# Substitutions in a minibinder against Cas2

The target was the CRISPR-associated endonuclease Cas2 from Mesomycoplasma moatsii, possibly a single domain of it. The site combined a helix face with neighbouring strands and loops, presenting hydrophobic side chains, exposed backbone and basic residues.

Target sequence: MRVMLMYDLPNSTSEENHYYSKFRSNIIKLGYIQLQQSIYVKIIQSKTLSNSHVEKIRKIIPPKGNIRIFIMTEYQFERGLILSGEINENEIINDDKRFRVI

Starting binder, 93 residues: QRLSREAEREIRRLLRRLRDVVRDPGSERAVERVLRQMRRVQRVSSRRDERFFRLFQRQIRQLFEEARRNGDFEEFVEMLQGLTENFIEFVAQ

Binder helices 3 and 4 lay against target helix residues R24, S25, I28 and K29, loop residue G31, and strand residues I33, Q34 and I43. All structures and outcomes here were computed, not measured. Each mutant was made from the running best and compared with it, and its substitutions were carried forward only where stated.

1. L63Y replaced a helix 3 leucine that rested against target I28. Computed binding went up, and the mutant became the running best. Y63 still met I28, while binder E75 stopped packing against target S25 and binder M79 against target K29. The larger ring may have covered I28 better, though the contacts alone did not explain the gain.

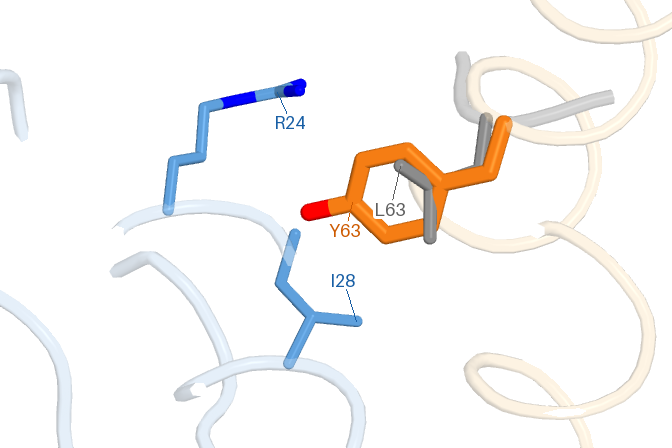
L63Y beside target R24 and I28, with the old side chain gray, the new one orange and target residues blue. Here and below, any dashes link polar atoms that lie close in one sampled model; the text goes by what most predictions agree on, which may be fewer bonds.

2. Q1H changed the binder's first residue, which had no lasting target contact, and Q59E changed a helix 3 glutamine that touched target I33 and Q34 and hydrogen-bonded to the Q34 backbone. The pair was predicted to impair binding greatly. The binder shifted, and E59 kept only I33. Glutamate cannot donate a hydrogen bond as glutamine does, a plausible cause, although Q1H was not tested separately.

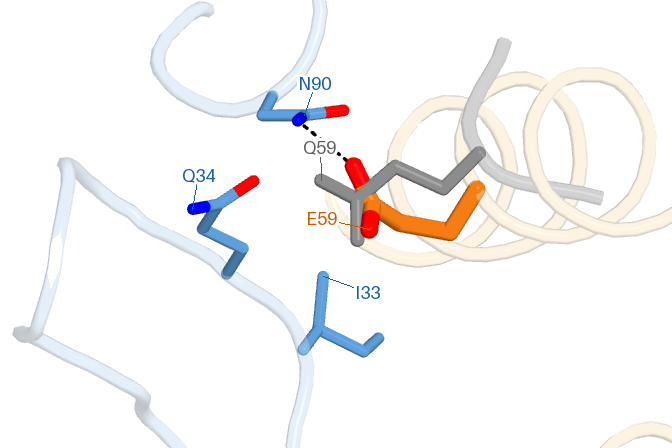
Q59E with target I33, Q34 and N90.

3. N86Y altered a helix 4 asparagine that sat against target G31 and hydrogen-bonded to the backbone of G31 and I43. Computed binding went down sharply, and the binder could not be placed reliably. A bulky ring probably could not reproduce the small amide's close fit to the backbone.

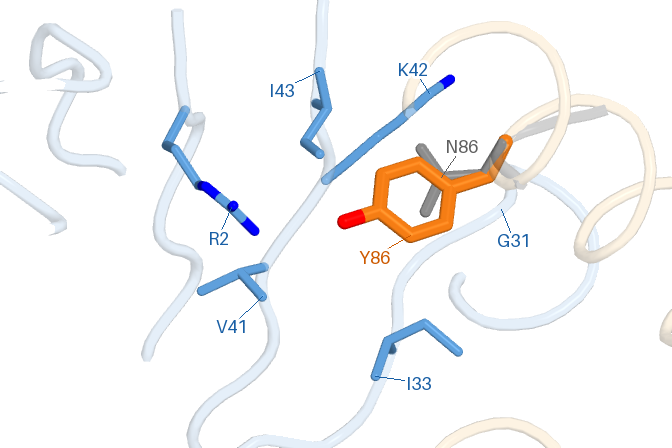
N86Y laid onto the earlier pose, with target R2, G31, I33, V41, K42 and I43.

4. E89V replaced a helix 4 glutamate that only grazed target I43 and Q45. The mutant was a better predicted binder and became the running best. V89 packed against I43, suggesting that this hydrophobic spot suited a small nonpolar side chain better than a carboxylate.

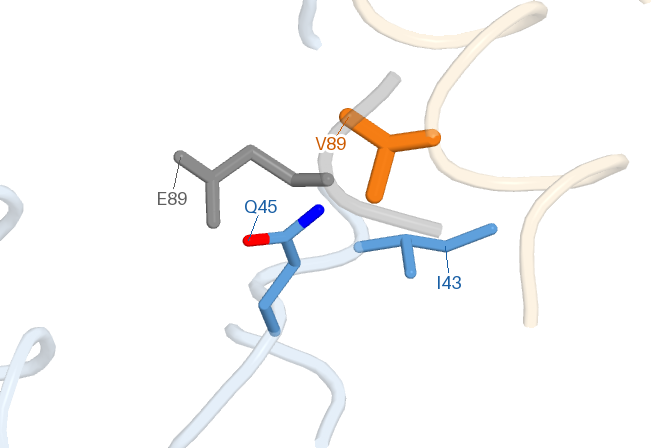
E89V with target I43 and Q45.

5. Q59N shortened the glutamine that lay against target I33 and Q34 and bonded to the Q34 backbone. This was predicted to impair binding. N59 retained its Q34 interactions but lost I33, so glutamine's extra methylene probably supplied useful packing.

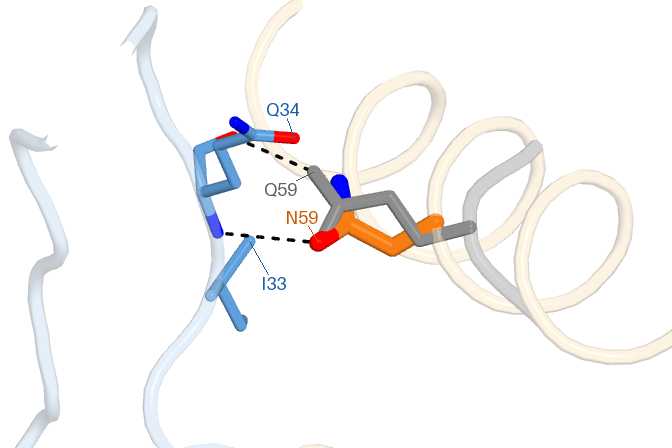
Q59N with target I33 and Q34.

6. R39V changed a helix 2 arginine that brushed target V101. E75Q accompanied it, neutralising a helix 4 glutamate that hydrogen-bonded to target S25 and both packed and formed a salt bridge with K29. Computed binding fell steeply, and no reliable pose emerged. Losing the charge opposite K29 may have contributed, but the two effects could not be separated.

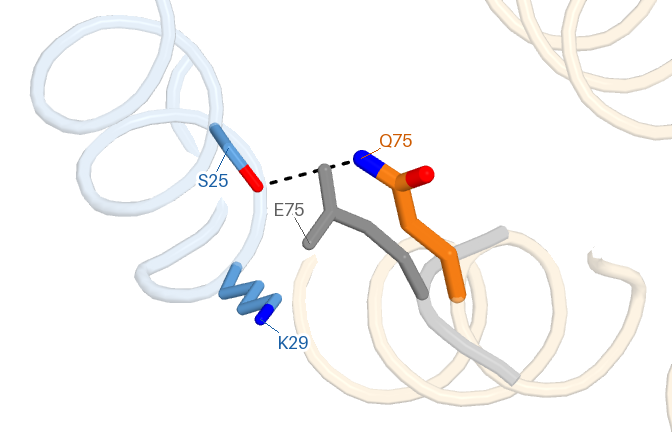
E75Q with target S25 and K29.

7. E75D shortened that same partner of target S25 and K29. The mutant was a much poorer predicted binder. D75 kept the hydrogen bond and salt bridge but no longer packed against K29, and binder R47 lost its salt bridge to target E74. Charge alone was apparently insufficient without the reach to lie along the lysine.

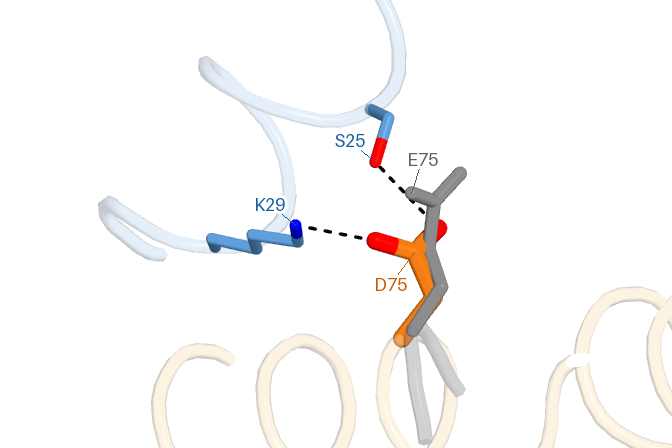
E75D with target S25 and K29.

8. M79Q put an amide in place of a helix 4 methionine that leaned on target S25 and I28. Computed binding went down. Q79 kept I28 and hydrogen-bonded to S25, but the binder moved and its R47 lost a salt bridge to target E78. The new bond probably did not repay the loss of methionine's nonpolar surface.

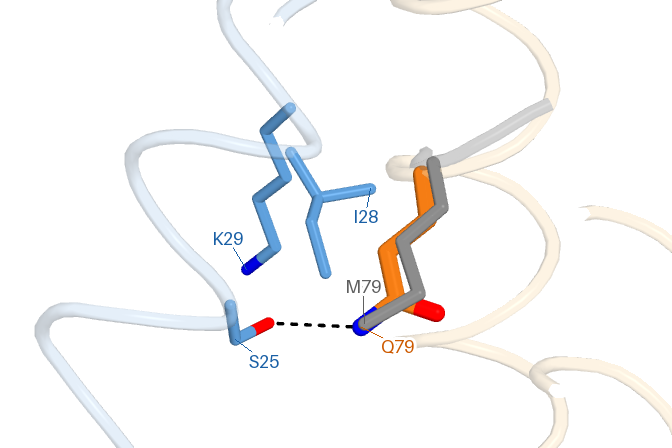
M79Q with target S25, I28 and K29.

9. R19A removed a helix 1 arginine with no stable target contact, while E75L replaced the glutamate engaging target S25 and K29. Together they were predicted to impair binding. L75 packed against both residues without the polar bonds. The setback was smaller than with aspartate, hinting that packing mattered here alongside charge, though R19A clouded the comparison.

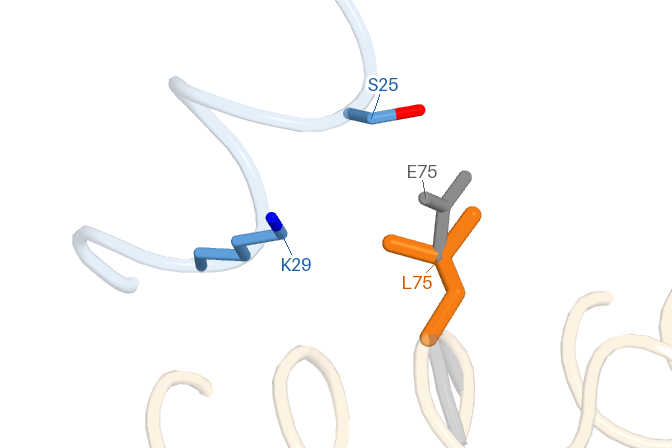
E75L with target S25 and K29.

10. Q59R introduced a long, charged side chain where glutamine met target I33 and Q34. Computed binding dropped heavily. R59 preserved the packing and backbone hydrogen bond, the pose changed, and binder L83 gained target I33. These contacts did not explain the loss, but arginine's size or charge may have been hard to accommodate.

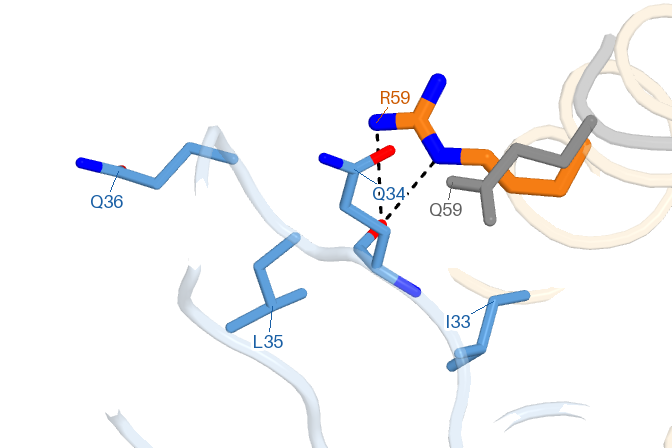
Q59R with target I33, Q34, L35 and Q36.

11. Q59N again shortened the glutamine on target I33 and Q34, now with E65R at a helix 3 position lacking a regular target partner. The mutant was a poorer predicted binder. N59 held only the backbone hydrogen bond, although binder L83 picked up target I33. The result resembled Q59N alone, consistent with reduced packing at position 59.

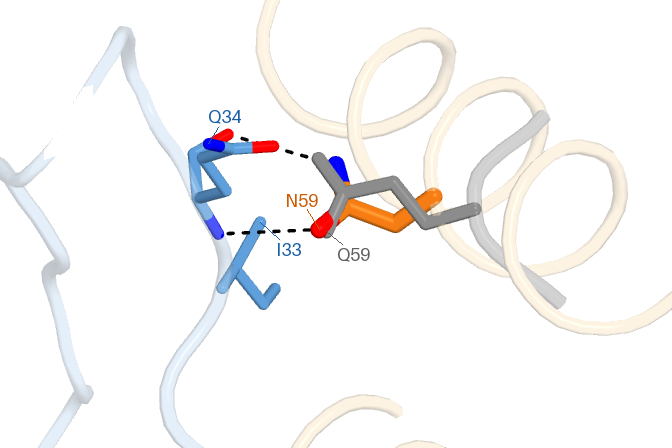
Q59N beside target I33 and Q34.

12. R39L replaced the arginine that lightly touched target V101. It was predicted to impair binding severely. L39 made no lasting contact, the binder shifted, and its R47 left target R2, E74 and E78. So faint an original contact hardly explained so large a loss, and the effect may have been indirect. R39V could therefore have mattered in mutant 6.

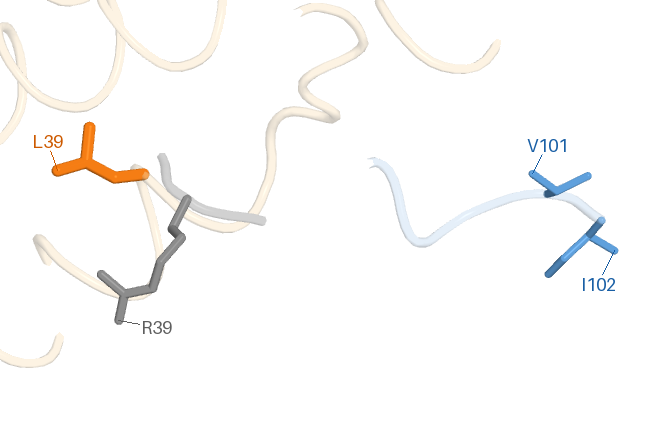
R39L with target V101 and I102.

13. Q42K changed a helix 2 residue with no persistent target contact. R47I, made with it, replaced a loop arginine that formed salt bridges with target E74 and E78 but sat near the positively charged target R2. Computed binding went up, and both substitutions entered the running best. Neither new residue held a target contact, while binder L83 gained target I33. Relief of repulsion from R2 may have outweighed the lost salt bridges, but neither substitution was tested alone.

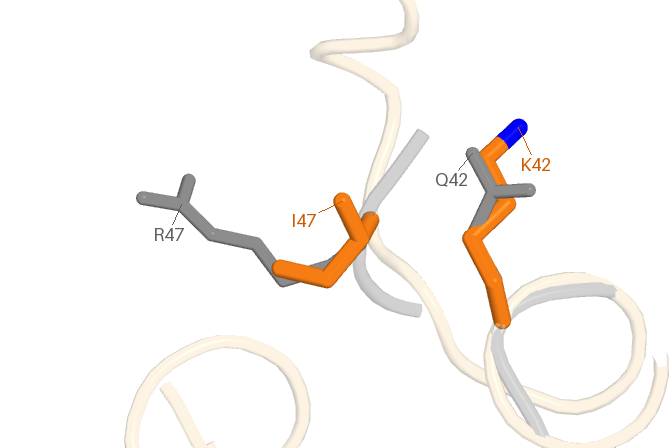
R47I and Q42K, with the old binder laid onto the new pose and no target residue near enough to draw.

14. Q59R was made in the new running best, where glutamine still touched target I33 and Q34 and bonded to the Q34 backbone. The mutant was a far poorer predicted binder. R59 kept those interactions, while binder L83 lost target G31. The repeated result suggested that arginine itself suited this position badly.

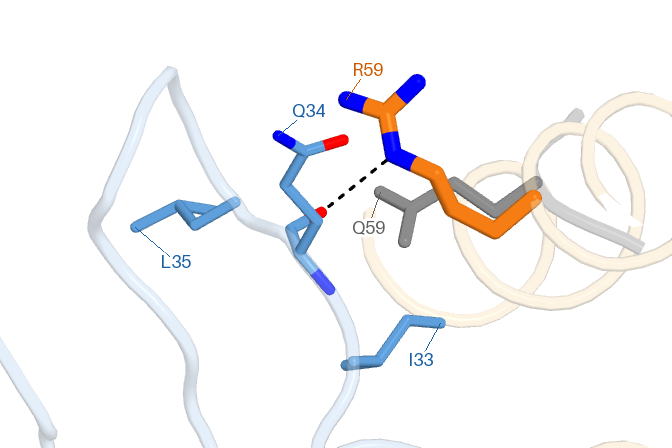
Q59R with target I33, Q34 and L35.

15. R61Q neutralised a helix 3 arginine that had no consistent target contact. Computed binding was essentially unchanged. Q61 also stayed free of the target, which probably explained the tolerance, although the pose shifted, binder N86 lost its bond to target G31, and binder Q93 left target I43.

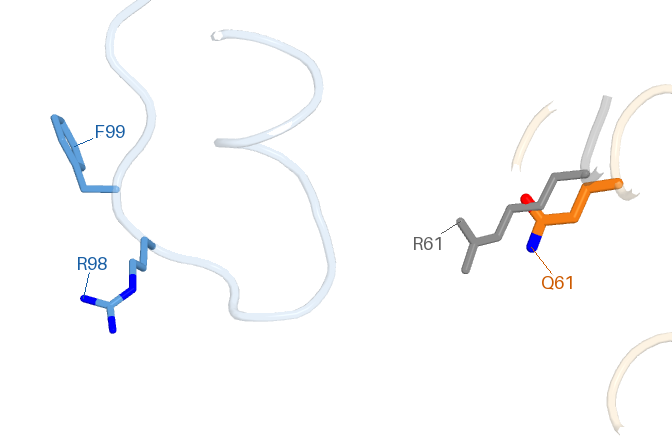
R61Q with target R98 and F99.

16. E32T replaced a helix 2 glutamate with no settled partner on the target. Predicted binding stayed about level. The binder moved, but T32 found no partner either, so this position probably contributed little.

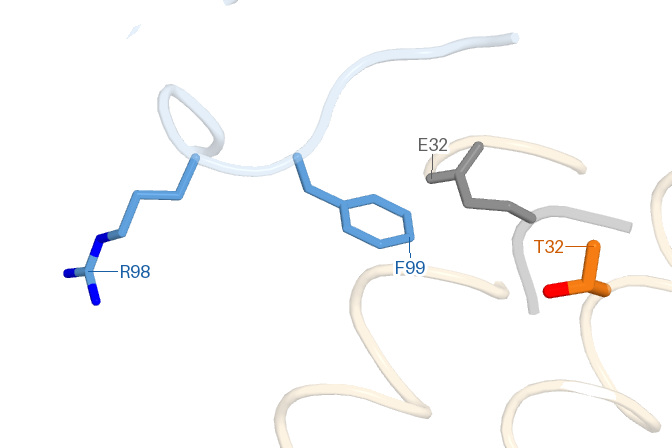
E32T with target R98 and F99.

17. E28M changed a helix 2 residue without a stable target contact, and M79Y changed the methionine on target S25 and I28. Computed binding went far down, leaving no dependable pose. The rigid ring may have crowded a space that flexible methionine fitted, though E28M could have contributed.

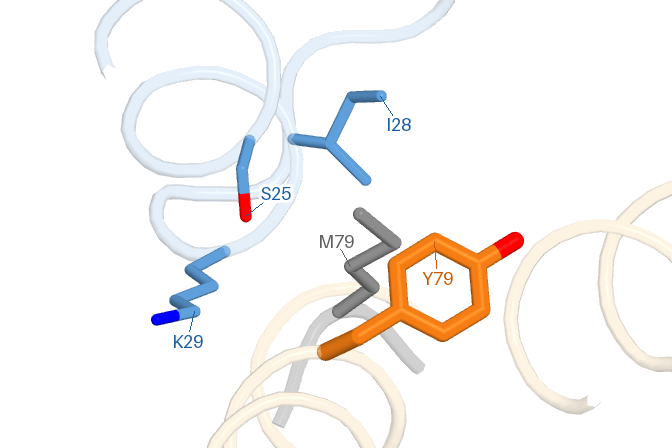
M79Y with target S25, I28 and K29.

18. F52M replaced a helix 3 phenylalanine nestled among target R2, I33, L35, V41 and I43. The mutant was about an equal predicted binder and was not kept. M52 touched only I33. The contacts did not explain this tolerance, but a smaller hydrophobic side chain may have sufficed.

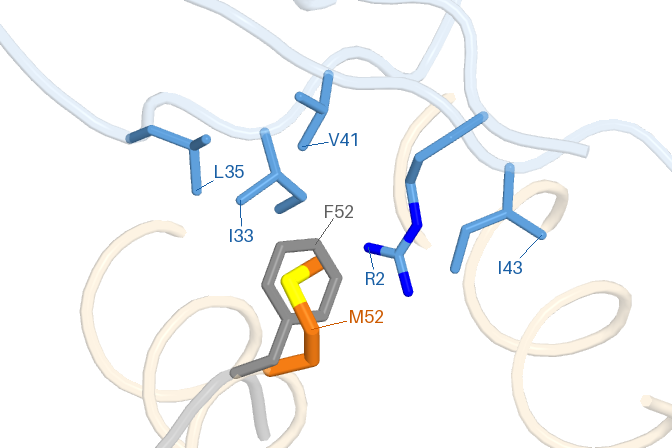
F52M with target R2, I33, L35, V41 and I43.

The overall best was mutant 13, carrying Q42K, R47I, L63Y and E89V. It was a far better predicted binder than the starting design, with a confidently modelled interface.

Final binder: QRLSREAEREIRRLLRRLRDVVRDPGSERAVERVLRQMRRVKRVSSIRDERFFRLFQRQIRQYFEEARRNGDFEEFVEMLQGLTENFIVFVAQ

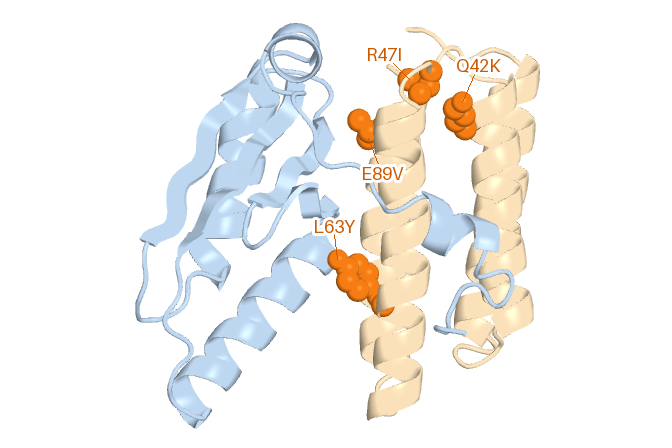
The final complex, with the target pale blue, the binder pale orange and side chains that differ from the start as orange spheres.

The predictions favored hydrophobic cover over target I28, I33 and I43. On the binder, that meant tyrosine over leucine at 63, flexible methionine at 79 and valine over glutamate at 89, with either phenylalanine or methionine at 52. Binder L55, F56, L83 and F90 completed this surface, and binder E66 and E78 paired with target R24 and K29 respectively, but none of these was varied.

Among the binder's polar positions, the predictions favored glutamine at 59 and asparagine at 86 to bond with the target backbone, and glutamate at 75 to reach target S25 and K29. They also favored keeping R39, for unclear reasons, and taking K42 and I47 together. They disfavored a charged or shorter side chain at 59, a shorter acid at 75, an amide at 79, and a bulky ring at 86 and possibly at 79.